# Mutating a minibinder against a CinA family protein

The binder covered a patch of a CinA family protein from Pseudomonadota that spans an exposed strand, the neighbouring helices and nearby loops. Acidic side chains on the helices lay among hydrophobic ones. All structures and binding changes here are computed predictions, not laboratory observations.

Target sequence: MSQSEHKQPESRQHKPGPPEQDITEQELRDLAEQLGQCLVANKVKLASAESCTGGWIAKIITDIPGSSAWFTGSVVCYSNESKQSLLDVRADTLAEFGAVSGETVLEMSDGLFAHTDADIVVSVSGIAGPGGGSEDKPVGLVWLSWGKRDKTVIANPFHFAGDREAVRKQSIRQALEELLDLMVCD

Starting binder, 90 residues: KTVKIKAPADVEDVRLLLKNKKGEETAMRKIPKPDDDDDDDAYIDVDFELPDDDDEYDGVLLLKSKGSDSFERYRLKIDNAEIISMDYQR

Structure prediction before any mutation:
Amino acid sequence: MSQSEHKQPESRQHKPGPPEQDITEQELRDLAEQLGQCLVANKVKLASAESCTGGWIAKIITDIPGSSAWFTGSVVCYSNESKQSLLDVRADTLAEFGAVSGETVLEMSDGLFAHTDADIVVSVSGIAGPGGGSEDKPVGLVWLSWGKRDKTVIANPFHFAGDREAVRKQSIRQALEELLDLMVCD
Amino acid sequence: KTVKIKAPADVEDVRLLLKNKKGEETAMRKIPKPDDDDDDDAYIDVDFELPDDDDEYDGVLLLKSKGSDSFERYRLKIDNAEIISMDYQR
Repeated sequence: MSQSEHKQPESRQHKPGPPEQDITEQELRDLAEQLGQCLVANKVKLASAESCTGGWIAKIITDIPGSSAWFTGSVVCYSNESKQSLLDVRADTLAEFGAVSGETVLEMSDGLFAHTDADIVVSVSGIAGPGGGSEDKPVGLVWLSWGKRDKTVIANPFHFAGDREAVRKQSIRQALEELLDLMVCD
Repeated sequence: KTVKIKAPADVEDVRLLLKNKKGEETAMRKIPKPDDDDDDDAYIDVDFELPDDDDEYDGVLLLKSKGSDSFERYRLKIDNAEIISMDYQR
């Protein structure tokens, strides 16, 4: 089985499924609590970079009392300019590949390592809709990147169904699940 | 499974973009550690763990050497964790 994705037997990329409009913030907090327990046990800290999720990952995490023991911070970089100025995403990466791309989220993750003391990072950029999609990059496309400092950083695309809120919530759940899987495989 | 990439010893950023037979994409990036044990080698090994159990991948390798502003690009084919072709792209 592939190590970096998950338990359904086949693929690292999240399969399209029915919209998850019933994902609750409590479910997301439960995942974040599980993640926090792993990070504290390993004495490591997390940082996040968010575009389409707008800071919601950081909100879910900081809802948990004591999260400062394992969460060092977050960068919300909604515009191309903020990705460049806050996280050192290269202008030519944005010009050639766009903000919603593996190349961009890999650089967002590198920026977190450069600007924080995090040992583990997650970065999210995507098209939550209802507009902003194209044939090549449809609404629901979200790129996630994650990795450990001084190790391989990975990025994968996901295609989420549903409205803007559903795409954003699925992105948060996927980010937390990938981080949990990263910690378990170690 | 792990694919071994030979990269110039002065490489500072290595990116591997893979697509498996199902069309599923993974992008990976490593900052290689200096090779403290062998200062005379022109090349170093950079290892990437393959993202799933497929045997075949189409790949793009991007290498940025120290002091360069640009990436050199190679198209790869990988079979059973072995690079079976590698072509420089302009």

In the starting model, the binder's third strand paired with the target's strand, with backbone hydrogen bonds from binder A27 to target A155 and from binder R29 to target V153. Each round mutated the working design, the best one so far.

## Round 1

There was reason to expect that R29H with R73W would weaken binding. Binder R29 had packed against target L106 and V153 and formed a salt bridge with D110, while R73, on the sixth strand, had bridged to target E96. No reliable complex emerged. Losing positive charge opposite these acids may have mattered, but the mutations were not separated.

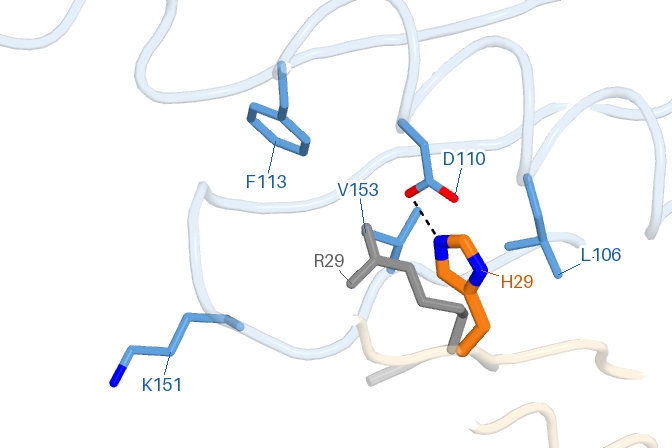
R29H near target L106, D110 and V153, with the old side chain gray, the new one orange and target residues blue. Throughout, dashed lines are the polar contacts of just the one model drawn; only those that persist from model to model count as bonds in the text.

## Round 2

As a result of E25Y and R29F, much predicted affinity was lost. Binder E25, also on the pairing strand, had rested against target W143 and P157. Phenylalanine at 29 could offer target D110 neither a charge nor a hydrogen bond, but with the pose uncertain, neither mutation could be singled out.

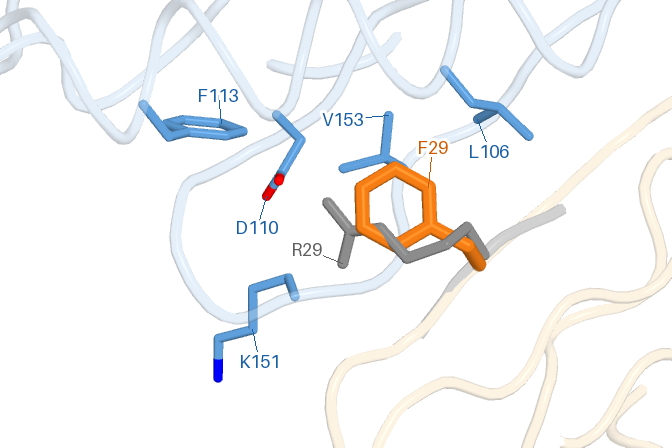
R29F beside target L106, D110 and V153.

## Round 3

The modelled effect of E24D and F48E, judged against the working design, was a reduction in binding. Binder E24 had hydrogen-bonded to target S11 and leaned on Q13, and F48, on the fourth strand, had grazed target T152. The variant had no dependable pose. Shorter reach at 24 or a charge replacing the ring at 48 could have been responsible.

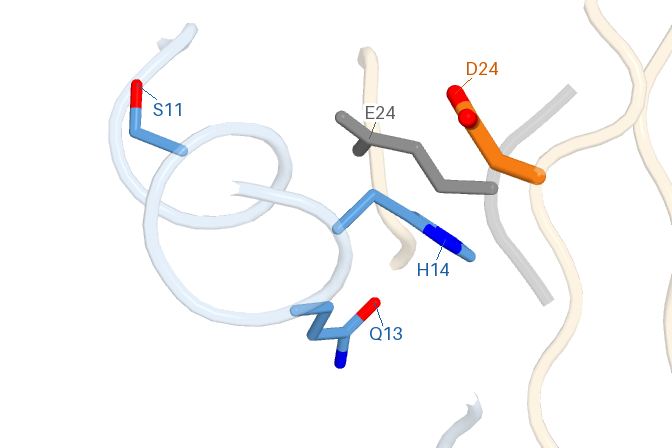
E24D near target S11, Q13 and H14.

## Round 4

E25G was expected to make binding much weaker, and the model could not place the binder with confidence. Glycine has no side chain to lay against target W143 and P157. Its flexibility may also have loosened the backbone that hydrogen-bonded to target N156.

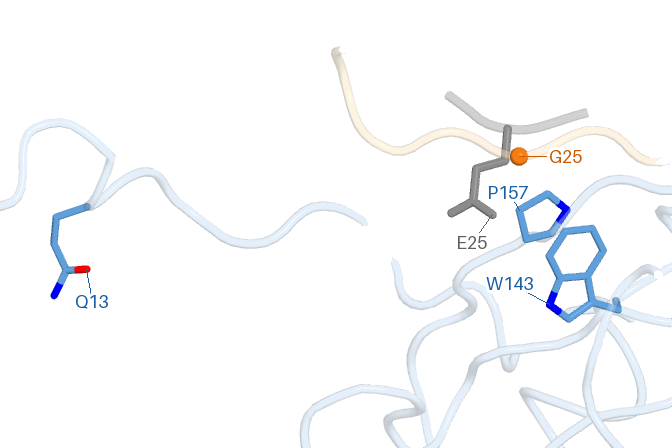
E25G with target Q13, W143 and P157.

## Round 5

K30F cost a great deal of predicted affinity. Binder K30, at the end of the pairing strand, had lain against target T152. A rigid ring may fit beside that small polar residue less easily than flexible lysine, though no trustworthy pose was available to show it.

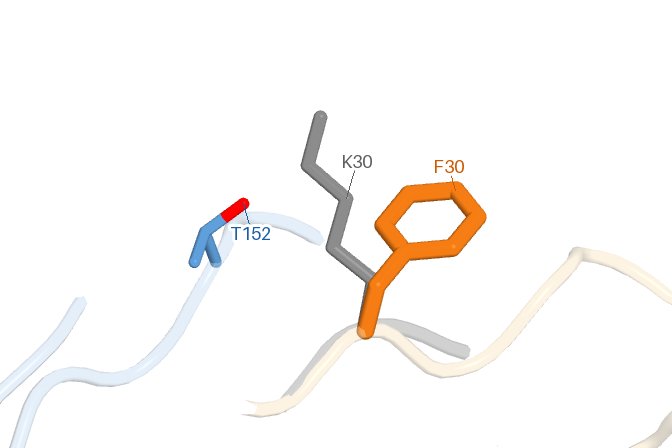
K30F next to target T152.

## Round 6

The computed effect of A27Y was a large reduction in binding, again without a settled pose. Binder A27 hydrogen-bonded to target A155 through its backbone, so its side chain sat close to the target. Tyrosine was probably too bulky to let the strands meet.

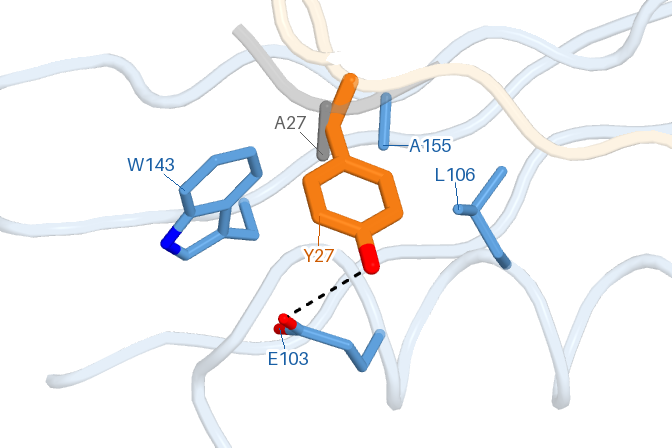
A27Y among target E103, L106, W143 and A155.

## Round 7

There was reason to expect stronger binding from I31R. In the loop after the pairing strand, binder I31 had made no lasting target contact. Arginine reached target D110 and formed a salt bridge, plausibly helping by adding positive charge at this acidic spot. The mutation entered the working design.

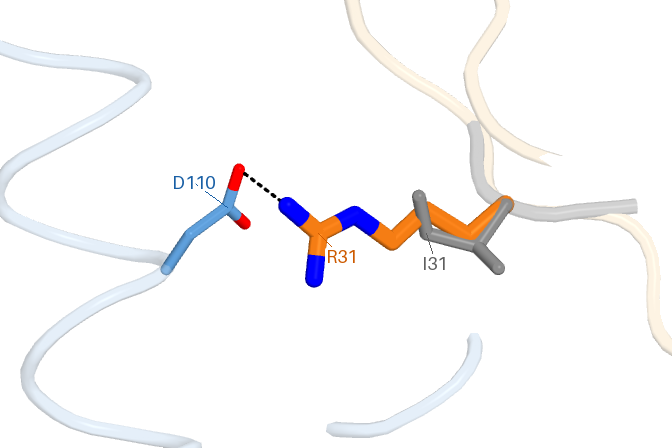
I31R and target D110.

## Round 8

With L62R, predicted affinity was gained. Leucine on the binder's fifth strand had not engaged the target consistently, whereas arginine packed against target F97. Its long side chain and flat charged tip suit an aromatic surface, which may explain the gain. L62R was kept.

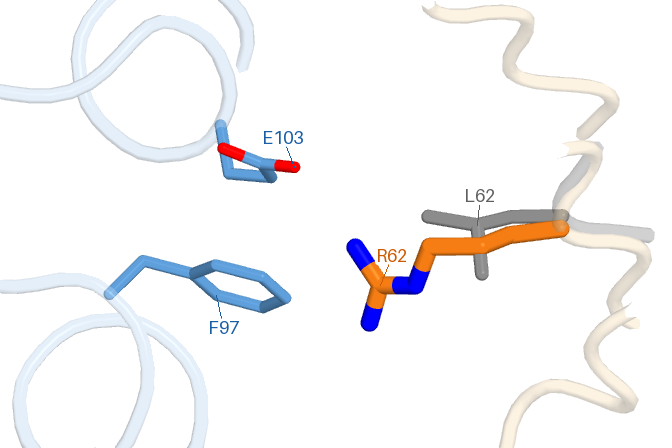
L62R with target F97 and E103.

## Round 9

The predicted effect of A27V was a reduction in binding. Valine kept the backbone bond to target A155 and added packing against L106 and W143, but binder E25 lost its own contact with W143. Even this modest enlargement seemed to crowd a neighbour, so alanine stayed.

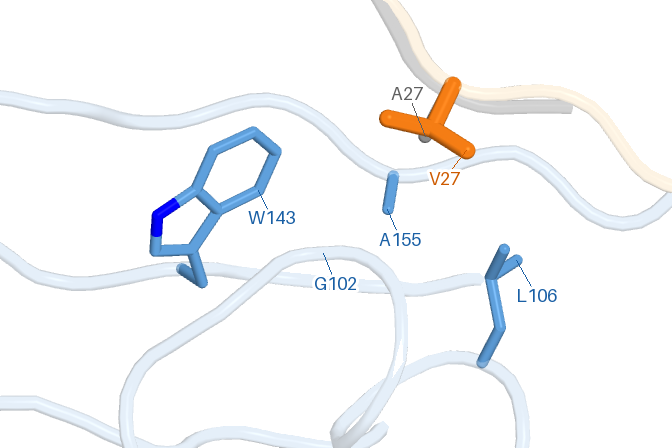
A27V amid target G102, L106, W143 and A155.

## Round 10

R29K together with E49R was expected to strengthen binding. Lysine kept the salt bridge to target D110, the packing on L106 and the backbone bond to V153, although it stopped packing on V153. Position 49, on the binder's fourth strand, had no stable target contact before or after, but neighbouring F48 settled against target T152. The contacts did not show which mutation helped, and both were carried forward.

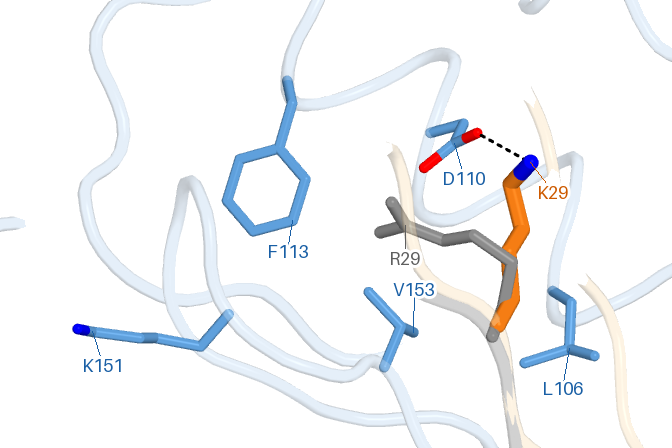
R29K facing target L106, D110 and V153.

## Round 11

As a result of K64L, predicted affinity was neither appreciably gained nor lost. Binder K64, on the fifth strand, had been close to the like charge of target R90, and leucine only brushed that residue. The repulsion apparently cost little, and the working design retained lysine.

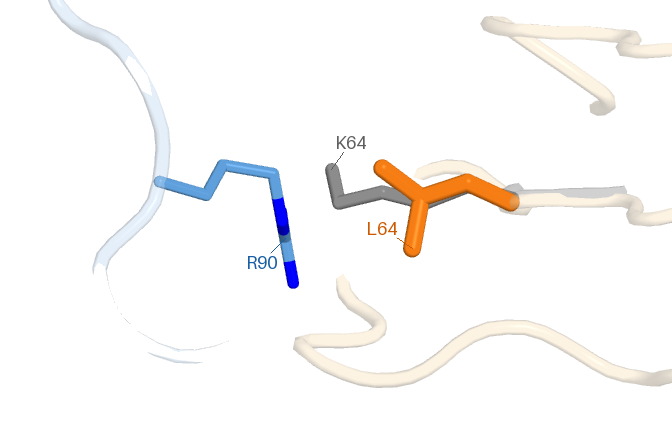
K64L beside target R90.

## Round 12

The modelled effect of E25K and F48W was weaker binding. Lysine reproduced glutamate's packing on target W143 and P157 and its backbone bond to N156, while tryptophan made only a glancing contact with target T152. Poorer packing at 48 or reversed charge at 25 could have accounted for the loss, and both mutations were dropped.

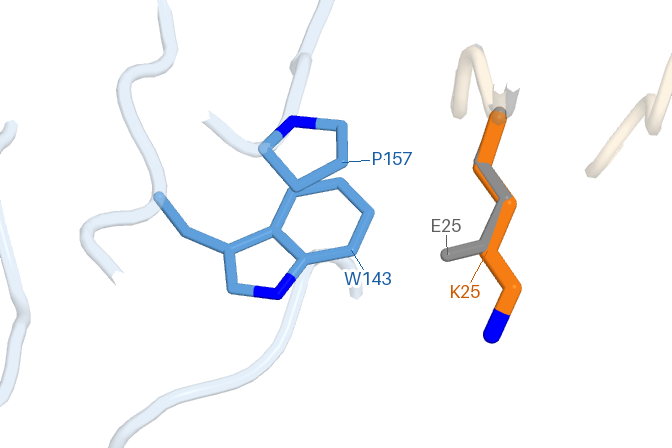
E25K against target W143 and P157.

## Round 13

There was reason to expect much weaker binding from K30T with F71Q. Threonine still packed on target T152. In a binder loop, however, F71 had packed against target R90, and glutamine did not. The backbone bond from binder D69 to R90 vanished too. This suggested that the ring steadied the loop, although K30T may have contributed to the loss.

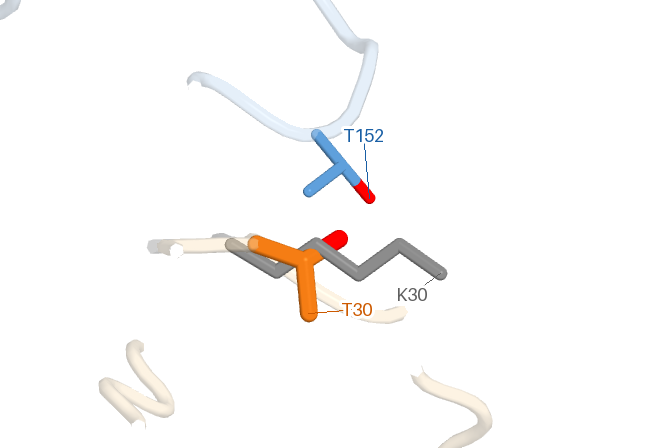
K30T at target T152.

## Round 14

Predicted affinity fell with R15E and E25A. On the binder's second strand, R15 had formed a salt bridge with target E107, and glutamate put a like charge there instead. Alanine at 25 kept its contacts with target P157 and N156 but not W143. Binder R31 also lost its bridge to target D110. Any of these changes could have hurt.

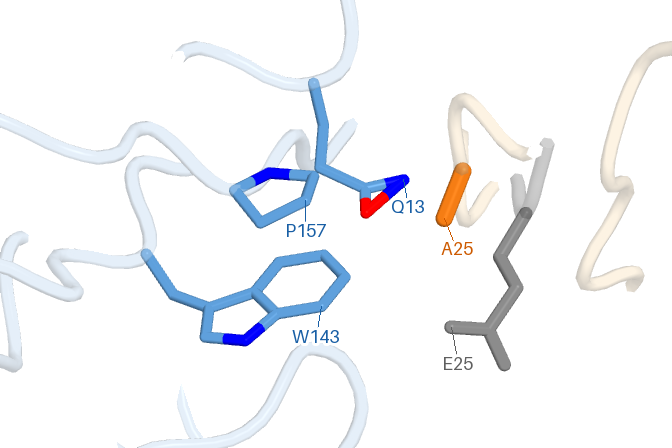
E25A near target Q13, W143 and P157.

## Round 15

The computed effect of L17H and K29Y was an improvement in binding. Binder L17, on the second strand, had lacked a persistent target contact, but histidine hydrogen-bonded to target E103 and packed on W143. Tyrosine at 29 traded the salt bridge with target D110 for a hydrogen bond and packed on both L106 and V153. Binder M28 also came to rest on target I154, and K30 hydrogen-bonded to target T152.

Each new side chain combined a ring with a polar group, a plausible match for this mixed surface. Both joined the working design, their separate contributions unknown.

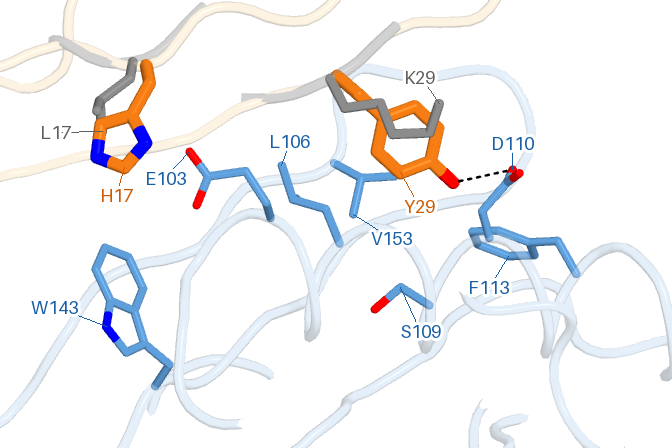
K29Y and L17H with target E103, L106, D110, W143 and V153.

## Round 16

R31M with F71M was expected to weaken binding greatly. Methionine at 31 gave up the salt bridge to target D110 and only skimmed T152, while methionine at 71 lost the packing on target R90. The binder adopted a different pose, perhaps because both loop anchors had gone at once.

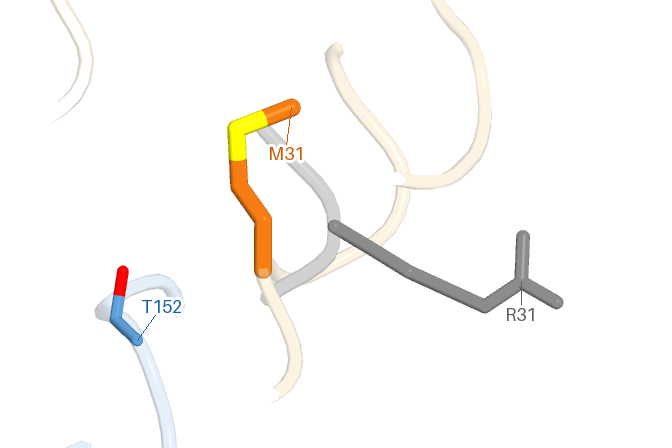
R31M near target T152, with the old binder laid onto the new pose.

## Round 17

As a result of F71N and R73Y, predicted affinity was lost. Asparagine made only light contact with target R90 and D92. Tyrosine gave up the salt bridge with target E96 and merely grazed E96 and F97. Binder R15 shifted its packing from target E107 to E103 and L106. Two firm contacts had become marginal, a likely reason for rejection of the pair.

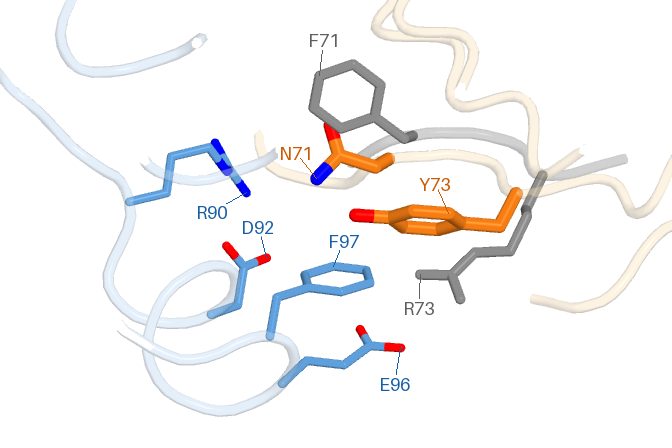
R73Y and F71N near target R90, D92, E96 and F97.

## Round 18

The predicted effect of A27V and K64L was a large reduction in binding. Binder A27 now nestled against target G102 and L106. Valine packed on L106 and W143 instead, while binder H17 lost W143 and M28 lost target I154. A new salt bridge from binder R62 to target E103 did not compensate, and position 64 remained marginal at target R90. The earlier single mutations pointed to crowding by valine as the likelier cause.

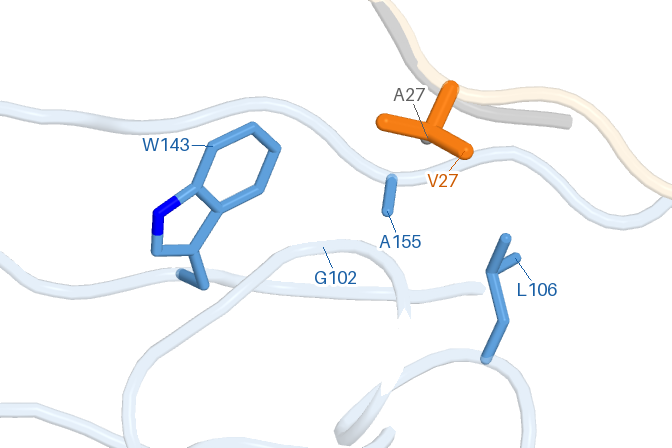
A27V within reach of target G102, L106, W143 and A155.

## The final design

The best design came from round 15 and carried L17H, R29Y, I31R, E49R and L62R. It had a confidently modelled interface and was predicted to bind far better than the starting binder.

Final sequence: KTVKIKAPADVEDVRLHLKNKKGEETAMYKRPKPDDDDDDDAYIDVDFRLPDDDDEYDGVLRLKSKGSDSFERYRLKIDNAEIISMDYQR

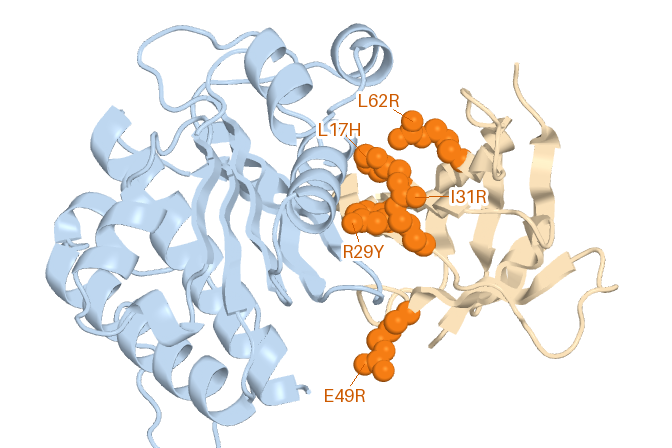
The final complex, with the target pale blue, the binder pale orange and side chains that differ from the start as orange spheres.

## What the target wants

The predictions favored a binder strand, positions 25 to 30, paired with target V153 to N156. Along it they preferred glutamate at 25 against target W143 and P157, small alanine at 27, and lysine at 30 beside target T152. Position 29 did well with lysine or tyrosine, which could both pack on target L106 and bond to D110, though it was never mutated alone.

Around that strand, the models favored arginine at binder 31 for target D110 and at 62 for target F97. With evidence only from paired mutations, they also supported histidine at binder 17 by target E103 and W143, phenylalanine at 71 on target R90, and arginines at 15 and 73 opposite target E107 and E96.

The clearest things to avoid were glycine at binder 25, valine or tyrosine at 27, and phenylalanine at 30. Variants that removed the ring at 71 or the charge at 15, 31 or 73 also had weaker predicted binding. New contacts appeared to pay only when they left their neighbours' contacts intact.